The target is a HEPN domain-containing protein from Pectobacteriaceae.

Target sequence: MVNHNDFIKIAESLLLSEDEISIRTATSRAYYGMYHFAMNLVNNKVPKYDHKTVRGGVHERLTHYLMHDAAEVEGLDPVRLQKLAIKLKAAKRNRVVADYYISVNVPLSTAQETVLEVRSVSEIFNNE

Starting binder sequence: SLKEEKKILRKLIKAAKKAAKELGKGKKVNFKKFLKENGATLSSVGLSLSTGMASLDPSTLTLTLKLIVSFLKTKLKEVEAEEEEDQ

The predicted pose of the binder on its target:
Amino acid sequence: MVNHNDFIKIAESLLLSEDEISIRTATSRAYYGMYHFAMNLVNNKVPKYDHKTVRGGVHERLTHYLMHDAAEVEGLDPVRLQKLAIKLKAAKRNRVVADYYISVNVPLSTAQETVLEVRSVSEIFNNE
Amino acid sequence: SLKEEKKILRKLIKAAKKAAKELGKGKKVNFKKFLKENGATLSSVGLSLSTGMASLDPSTLTLTLKLIVSFLKTKLKEVEAEEEEDQ
């Protein structure tokens, strides 16, 4: 059994290596750490949306839900959820590059930023 | 400007290294001070950190500070490489 913190921990560990496969893997795991953290915040099923409102799968639906609807439904702070949604979207873009665009160089700083951002955003709901 | 960005990065690296050293001596309050003093500057170089991170356990926080230092050093190398290409 694993939880969202396990994804963050492996991402941090992978960044001790500076080879590109470790960098790409860390970026991907950091994104899934943030994704699973966000899924754990929401107690309700992520809604299905009209195709004109949201194009894509559950990842896009989650981002839209956090941005626009989740605060009222879940009883959470809308500003904190919007910060999470923005960070989740940025991390998803980085993960797509790391996972699928094998000819593109992924800079170490991109992976480091992603890992630091997932740690930072997951702590918003603990203290602020 | 690239010269200004290098100065900012070097200043941040010094501050982060100092915070990491002081945290290793068990001074947890110093990370809150680091974020208050440097948060806006860190954001200007692309790293937005929550003050909620001050609640992380000491071993995780130590690793986080080491990663912040590593990120800043990596950004500095990227700026230096970009500067060389512009010449």

All structures and effects on binding described here are computed predictions, and none has been tested by experiment.

The first step is S55N, in the binder's third helix, where the serine donates a hydrogen bond to the target's E123. The variant ranks higher than the starting design and becomes the running best. The asparagine gives up the bond to E123 and lies lightly against target residues N126, N127 and E128, while the binder's S50 loses its hydrogen bond to E128. These contacts do not explain the gain, though the longer amide side chain may be better placed to reach this polar loop of the target.

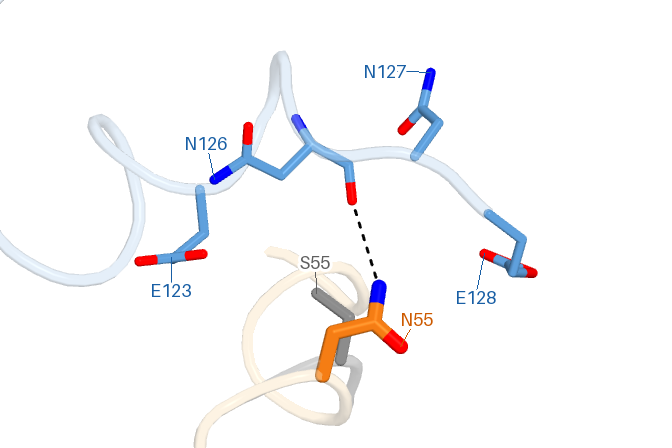
S55N near the target's E123, N126, N127 and E128, with the old side chain in gray, the new one in orange and target residues in blue. These views use one predicted model apiece and draw its polar contacts as dashes; some don't hold up in repeat predictions, and the text doesn't count them.

Next comes G52A, in the same helix, at a glycine that only grazes the target's E123. This design ranks far lower, and the model cannot settle on how it sits against the target. Alanine adds just a methyl group, so the likely explanation is that there is little room here, or that the binder's backbone needs a shape that glycine adopts more easily. G52 stays.

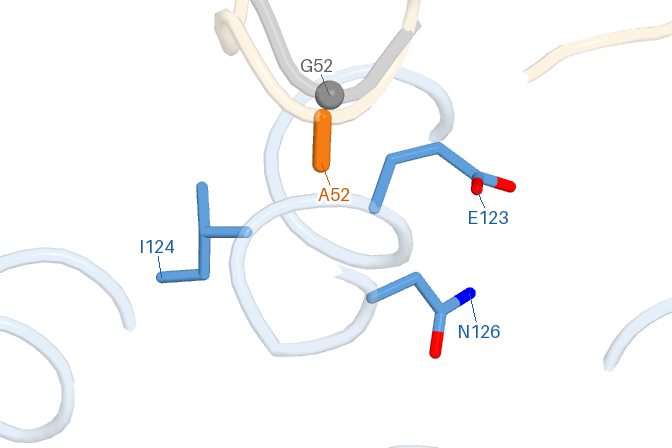
G52A laid onto the earlier design's pose, with target residues E123, I124 and N126.

L67D changes a leucine in the binder's fourth helix that rests against the target's L15 and L116. The variant is expected to be a much weaker binder, and no reliable arrangement of the complex emerges. Aspartate is shorter than leucine and negatively charged. Between these target leucines it would probably give up both nonpolar contact and its surrounding water, with no partner to make up for either. The leucine is kept.

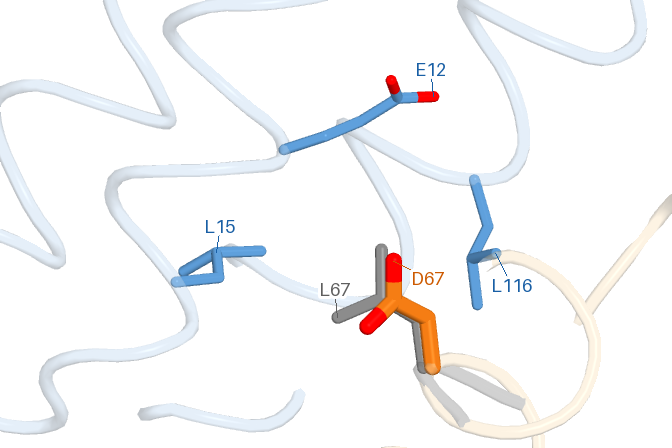
L67D laid onto the earlier design's pose, with target residues E12, L15 and L116.

One turn along the fourth helix, F71T replaces a phenylalanine whose ring lies across the target's S109, Q112, E113 and L116. In the prediction it comes out far behind the running best, with its placement on the target uncertain. A broad ring can cover both a leucine and the carbon portions of neighboring polar side chains. Threonine is probably too small to span that surface, and its branched side chain is also less suited to a helix. F71 remains.

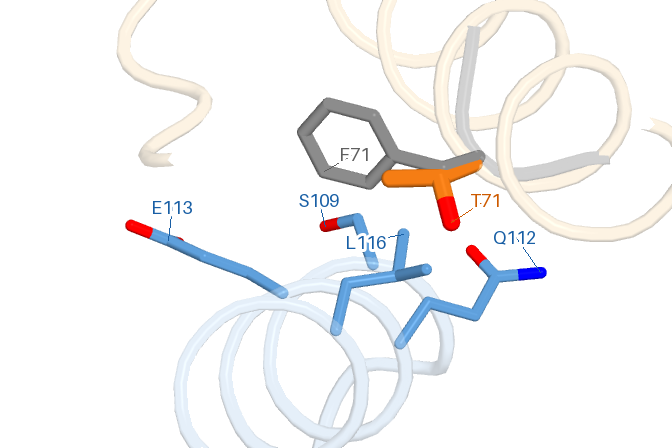
F71T laid onto the earlier design's pose, with target residues S109, Q112, E113 and L116.

Another turn along, the swap is T74L. The binder's threonine sits against the target's L108 and S109 and forms a hydrogen bond with Q112. The design ranks much lower and yields no dependable model of the complex. Leucine has no hydroxyl to offer Q112, and its extra bulk may hold the two helices apart, so having L108 nearby does not appear to make this a site for a large hydrophobic residue. The swap is dropped.

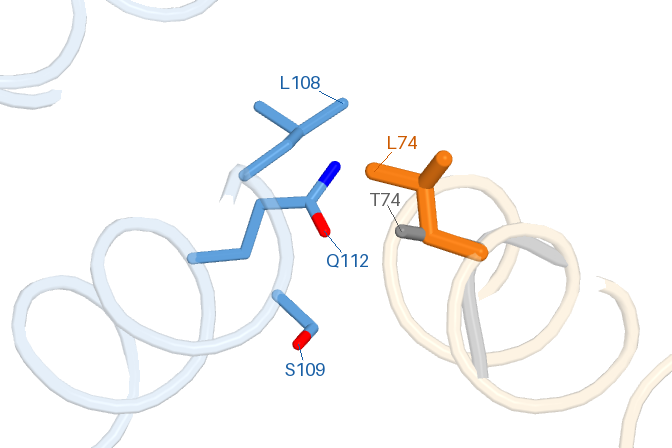
T74L laid onto the earlier design's pose, with target residues L108, S109 and Q112.

A54G removes the methyl group from a third-helix residue that has no consistent contact with the target. This variant comes out ahead in the prediction and takes over as the running best. The glycine makes no lasting contact either, and elsewhere the binder's L47 loses touch with the target's E113, as does the binder's M53 with R119. The contacts do not account for the improvement. Added backbone freedom might help this short stretch settle, but that is conjecture.

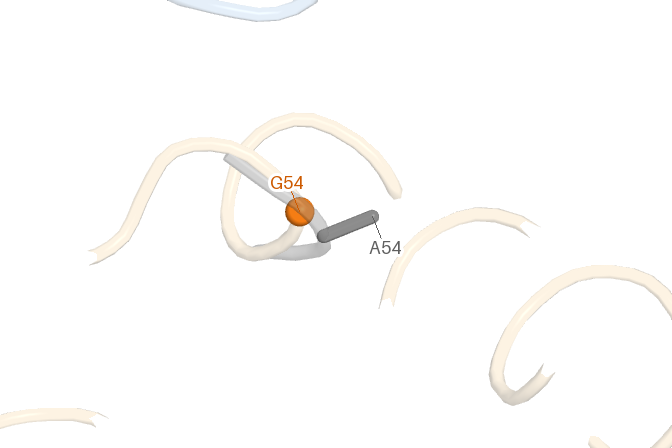
A54G, with no target residue close enough to be drawn.

G52A is then tried with G54 in place, where the binder's G52 brushes the target's E123, N126 and N127. It ranks far below the running best, and once more the model finds no convincing way to dock it. A glycine at position 54 apparently cannot stand in for the one at 52, which suggests a requirement for space or backbone shape at this particular spot. The design keeps both glycines.

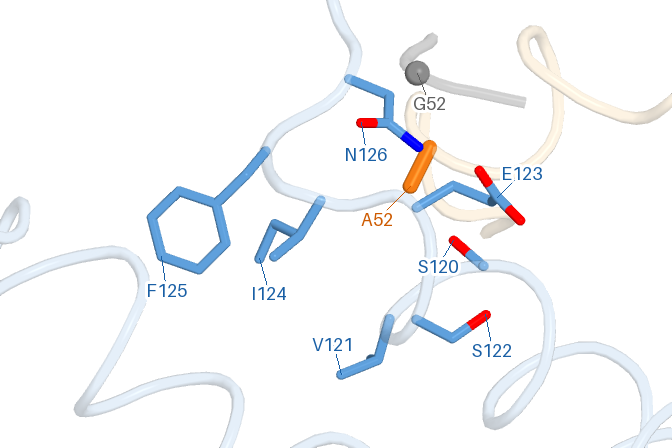
G52A laid onto the earlier design's pose, with target residues S120 through N126.

The following step, T41S, trims a threonine in the binder's second helix that does not regularly meet the target. The result is expected to be a stronger binder, and it becomes the running best. The serine also stays clear of the target, and no contact changes elsewhere to explain the gain. Serine retains the hydroxyl while shedding a methyl group, so any benefit probably arises within the binder's own fold.

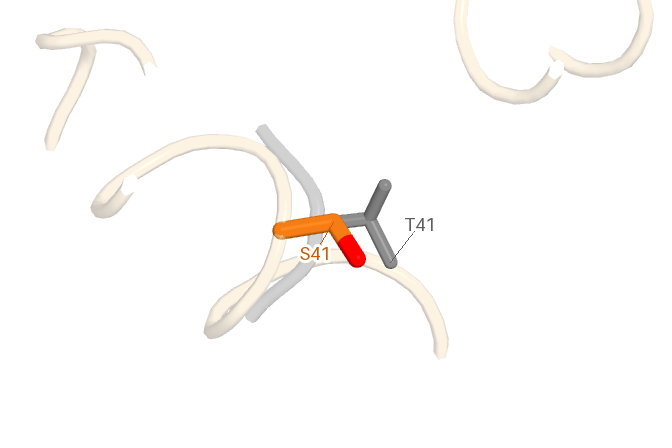
T41S, with no target residue close enough to be drawn.

N55S/I68F pairs a return to the original serine with a larger side chain in the fourth helix. In the running best, the binder's N55 forms a hydrogen bond with the backbone of the target's N126, and the binder's I68 leans on the target's L116. The pair comes out far behind in the prediction, without a trustworthy bound structure. Serine may be too short to reach the N126 backbone, and phenylalanine may crowd the space around L116. Serine ranked lower than asparagine in the first step, but this step cannot divide the loss between the swaps, and neither is retained.

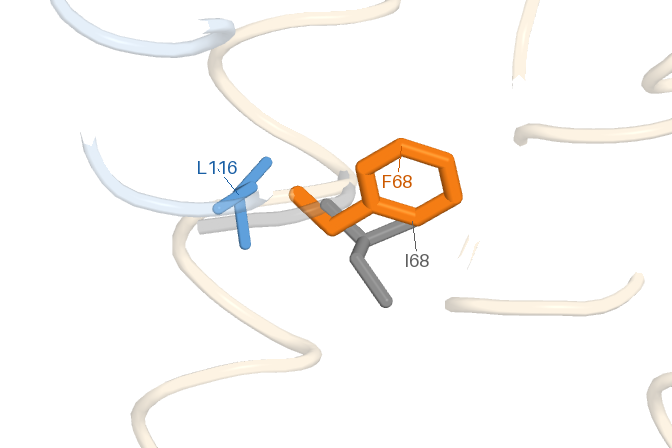
I68F laid onto the earlier design's pose, with target residue L116.

G52A comes up again, now on the design carrying S41, in which the binder's glycine makes only glancing contact with the target's E123 and N126. The variant ranks lower, though by less than in the earlier attempts. This time the complex can be modeled: the alanine presses against E123, while the binder's M53 loses its contact with that residue and the binder's L47 regains the target's E113. The methyl group thus seems to fit at the cost of disturbing its neighbors. Glycine has been preferred in all three backgrounds and stays.

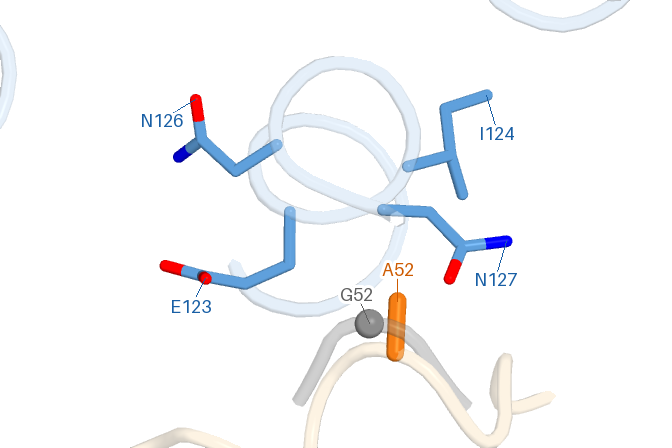
G52A beside target residues E123, I124, N126 and N127.

A19L/L63K/L65I/T74S alters the binder's first and fourth helices together. Its A19 and L65 have no persistent target contacts, its L63 lies against the target's E12 and L16, and its T74 meets the target's L108 and S109 while hydrogen bonding to Q112. The combination ranks higher, and all four swaps enter the running best.

The binder's L19 and I65 remain off the interface, and its K63 only skims the target's E12, so any attraction between those opposite charges is probably loose. S74 lets go of L108 but preserves the contact with S109 and the bond to Q112, which fits the idea that this position needs a small side chain with a hydroxyl. Elsewhere, the binder's L47 picks up the target's E113, its S48 gains a backbone hydrogen bond to E117, and its M53 reaches R119, while its L67 loses contact with E12. No single swap can be credited with the gain.

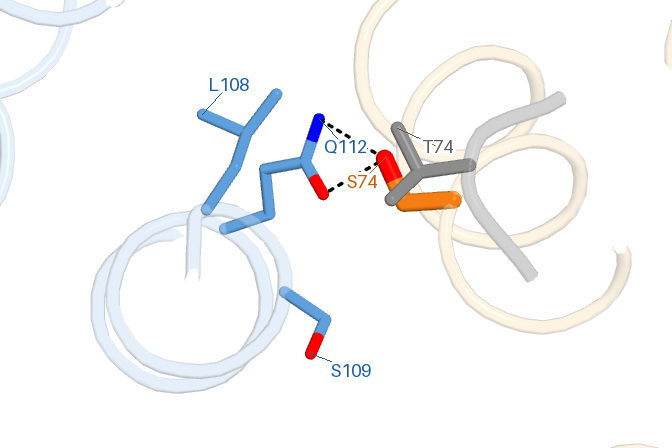
T74S beside target residues L108, S109 and Q112.

L23A/E85A puts alanine at a first-helix position and near the end of the fourth helix, replacing binder residues that have no sustained contact with the target. This design comes out ahead in the prediction and is the new running best. Neither alanine engages the target, and some contacts fade: binder L47 with target E113, binder L49 with target L116, and binder M53 with target E123. The interface therefore offers no explanation. Alanine suits helices and may help the binder's fold, but the contribution of each swap is unknown.

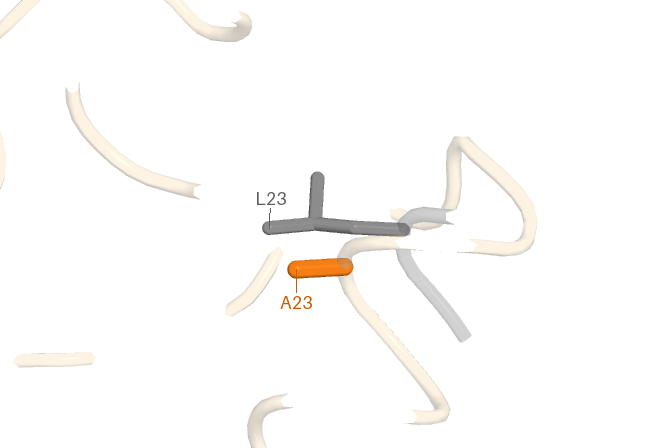
L23A, with no target residue close enough to be drawn.

L49Y/T51Q enlarges two lightly engaged binder residues. L49, in the loop before the third helix, grazes the target's L116 and S120, and T51, at the start of that helix, just reaches the target's N127. The pair is expected to be a much weaker binder. The binder moves to a different position on the target, with the tyrosine against S120, the glutamine out of regular contact, and the backbone hydrogen bond from binder S50 to target S120 gone. The tyrosine may be displacing the loop, although the glutamine could also be responsible. Both swaps are discarded.

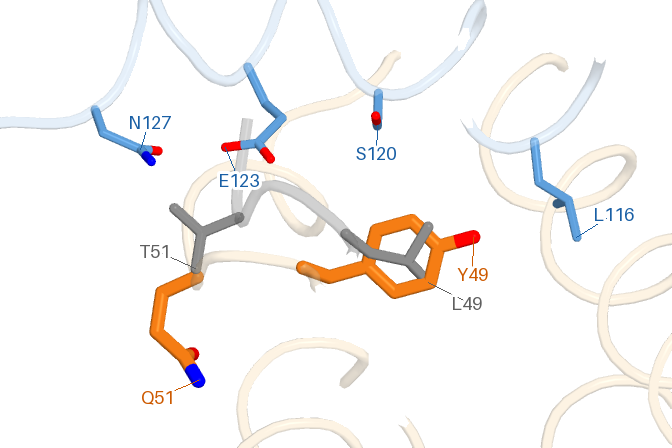
L49Y/T51Q near target residues L116, S120, E123 and N127.

S50T/T51S/L56M/L67W touches several parts of the interface. The binder's S50 sits against the target's S120 and bonds to it through the backbone, T51 lightly meets the target's N127, and L56 rests on the target's E123. The binder's L67 nestles among target residues L15, Q112, V115 and L116. The variant ranks far lower, and its position on the target is unresolved. Tryptophan could be too large for the space that leucine fills, and a branched threonine could distort the loop at S120, but the individual effects cannot be separated. The running best is unchanged.

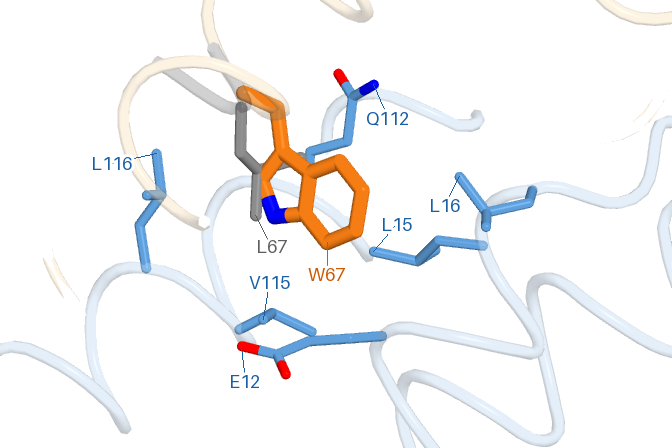
L67W with target residues E12, L15, L16, Q112, V115 and L116.

L47Y replaces a leucine in the binder's loop that lies against the target's L116. The prediction puts it far behind, with no well-defined complex. The binder's L67, I68 and F71 also gather around L116, so a rigid aromatic ring with a polar tip may not fit where the smaller leucine does. L47 is kept.

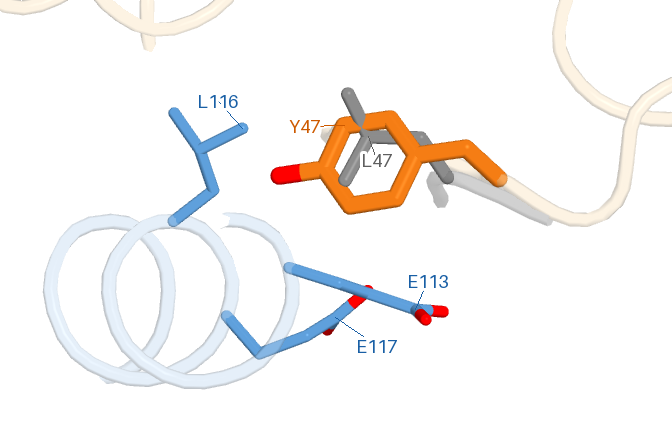
L47Y with target residues E113, L116 and E117.

T64A shortens a residue in the binder's fourth helix that lightly touches the target's L116 and R119. It ranks lower than the running best. The alanine still grazes L116 but no longer reaches R119, while the binder's L47 gains the target's E113 and its L49 closes in on L116 and S120. These added contacts do not translate into a better prediction. Threonine may help fill the edge of the interface or support the binder's fold, and it stays.

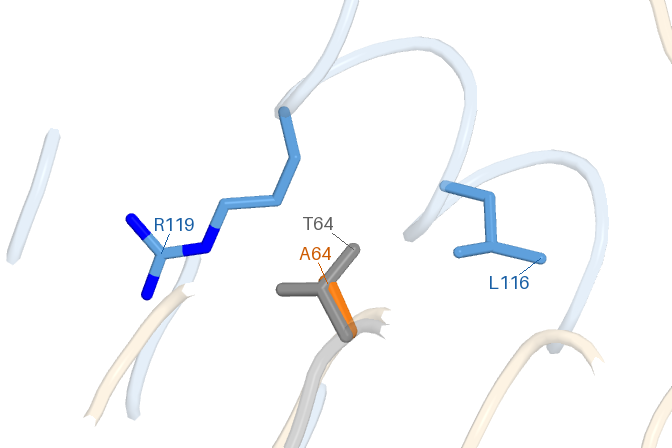
T64A beside target residues L116 and R119.

S48A removes the hydroxyl from a binder loop residue that makes a backbone hydrogen bond to the target's E117. The variant is expected to be a far weaker binder, and the model cannot place it with any certainty. Alanine has the same backbone groups, so the bond alone does not explain the loss. The serine hydroxyl may hold the loop in the shape that presents its backbone to E117. S48 is retained.

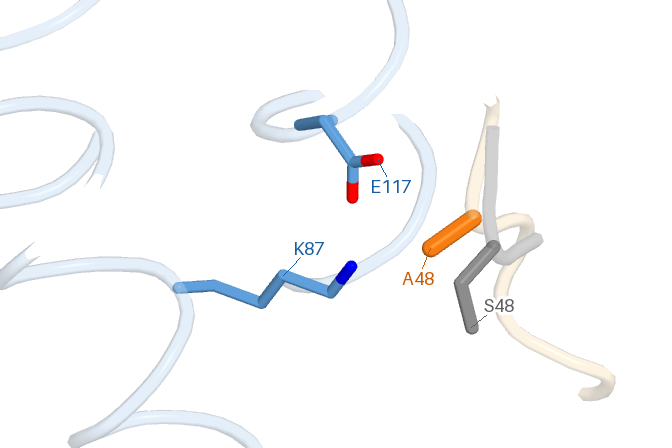
S48A laid onto the earlier design's pose, with target residues K87 and E117.

The best design overall is the one reached with L23A/E85A, carrying A19L/L23A/T41S/A54G/S55N/L63K/L65I/T74S/E85A relative to the start. It ranks far higher than the starting design, and its interface is predicted with confidence.

Final binder sequence: SLKEEKKILRKLIKAAKKLAKEAGKGKKVNFKKFLKENGASLSSVGLSLSTGMGNLDPSTLTKTIKLIVSFLKSKLKEVEAEEEADQ

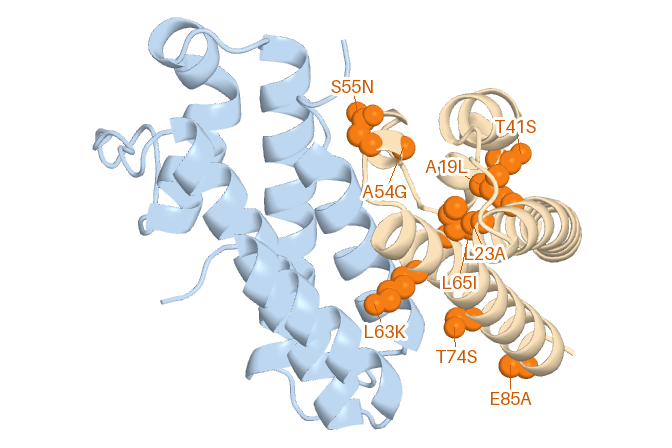
The whole final complex, with the target in pale blue, the binder in pale orange and the side chains that differ from the start as orange spheres.

The predictions favor a binder that covers the target's L116 and the neighboring L15 and V115 with closely fitted nonpolar side chains. Binder residues L47, L67, I68 and F71 do this, with the ring of F71 extending over the target's S109, Q112 and E113. Aspartate at 67, threonine at 71 and tyrosine at 47 each rank far lower. Larger aromatics at 67 and 68 also look risky, although they were tried only alongside other swaps.

Beside this patch, the modeled interface relies on polar side chains. The binder's S70 and S74 hydrogen bond to the target's Q112, and its E78 to the target's S109. Position 74 accommodates serine or threonine, while leucine ranks much lower. In the binder's loop, S48 and S50 make backbone bonds to the target's E117 and S120, and the predictions favor keeping the serine at 48 and avoiding added bulk nearby. Farther along the binder, they favor glycine at 52 and 54, asparagine at 55 to reach the backbone of the target's N126, and threonine over alanine at 64. The binder's M53, L56 and T60 complete the interface against the target's S120, E123 and R119, respectively, though none was varied alone. Several predicted gains come from positions that do not touch the target, so the rest of the binder is worth varying while these contacts are preserved.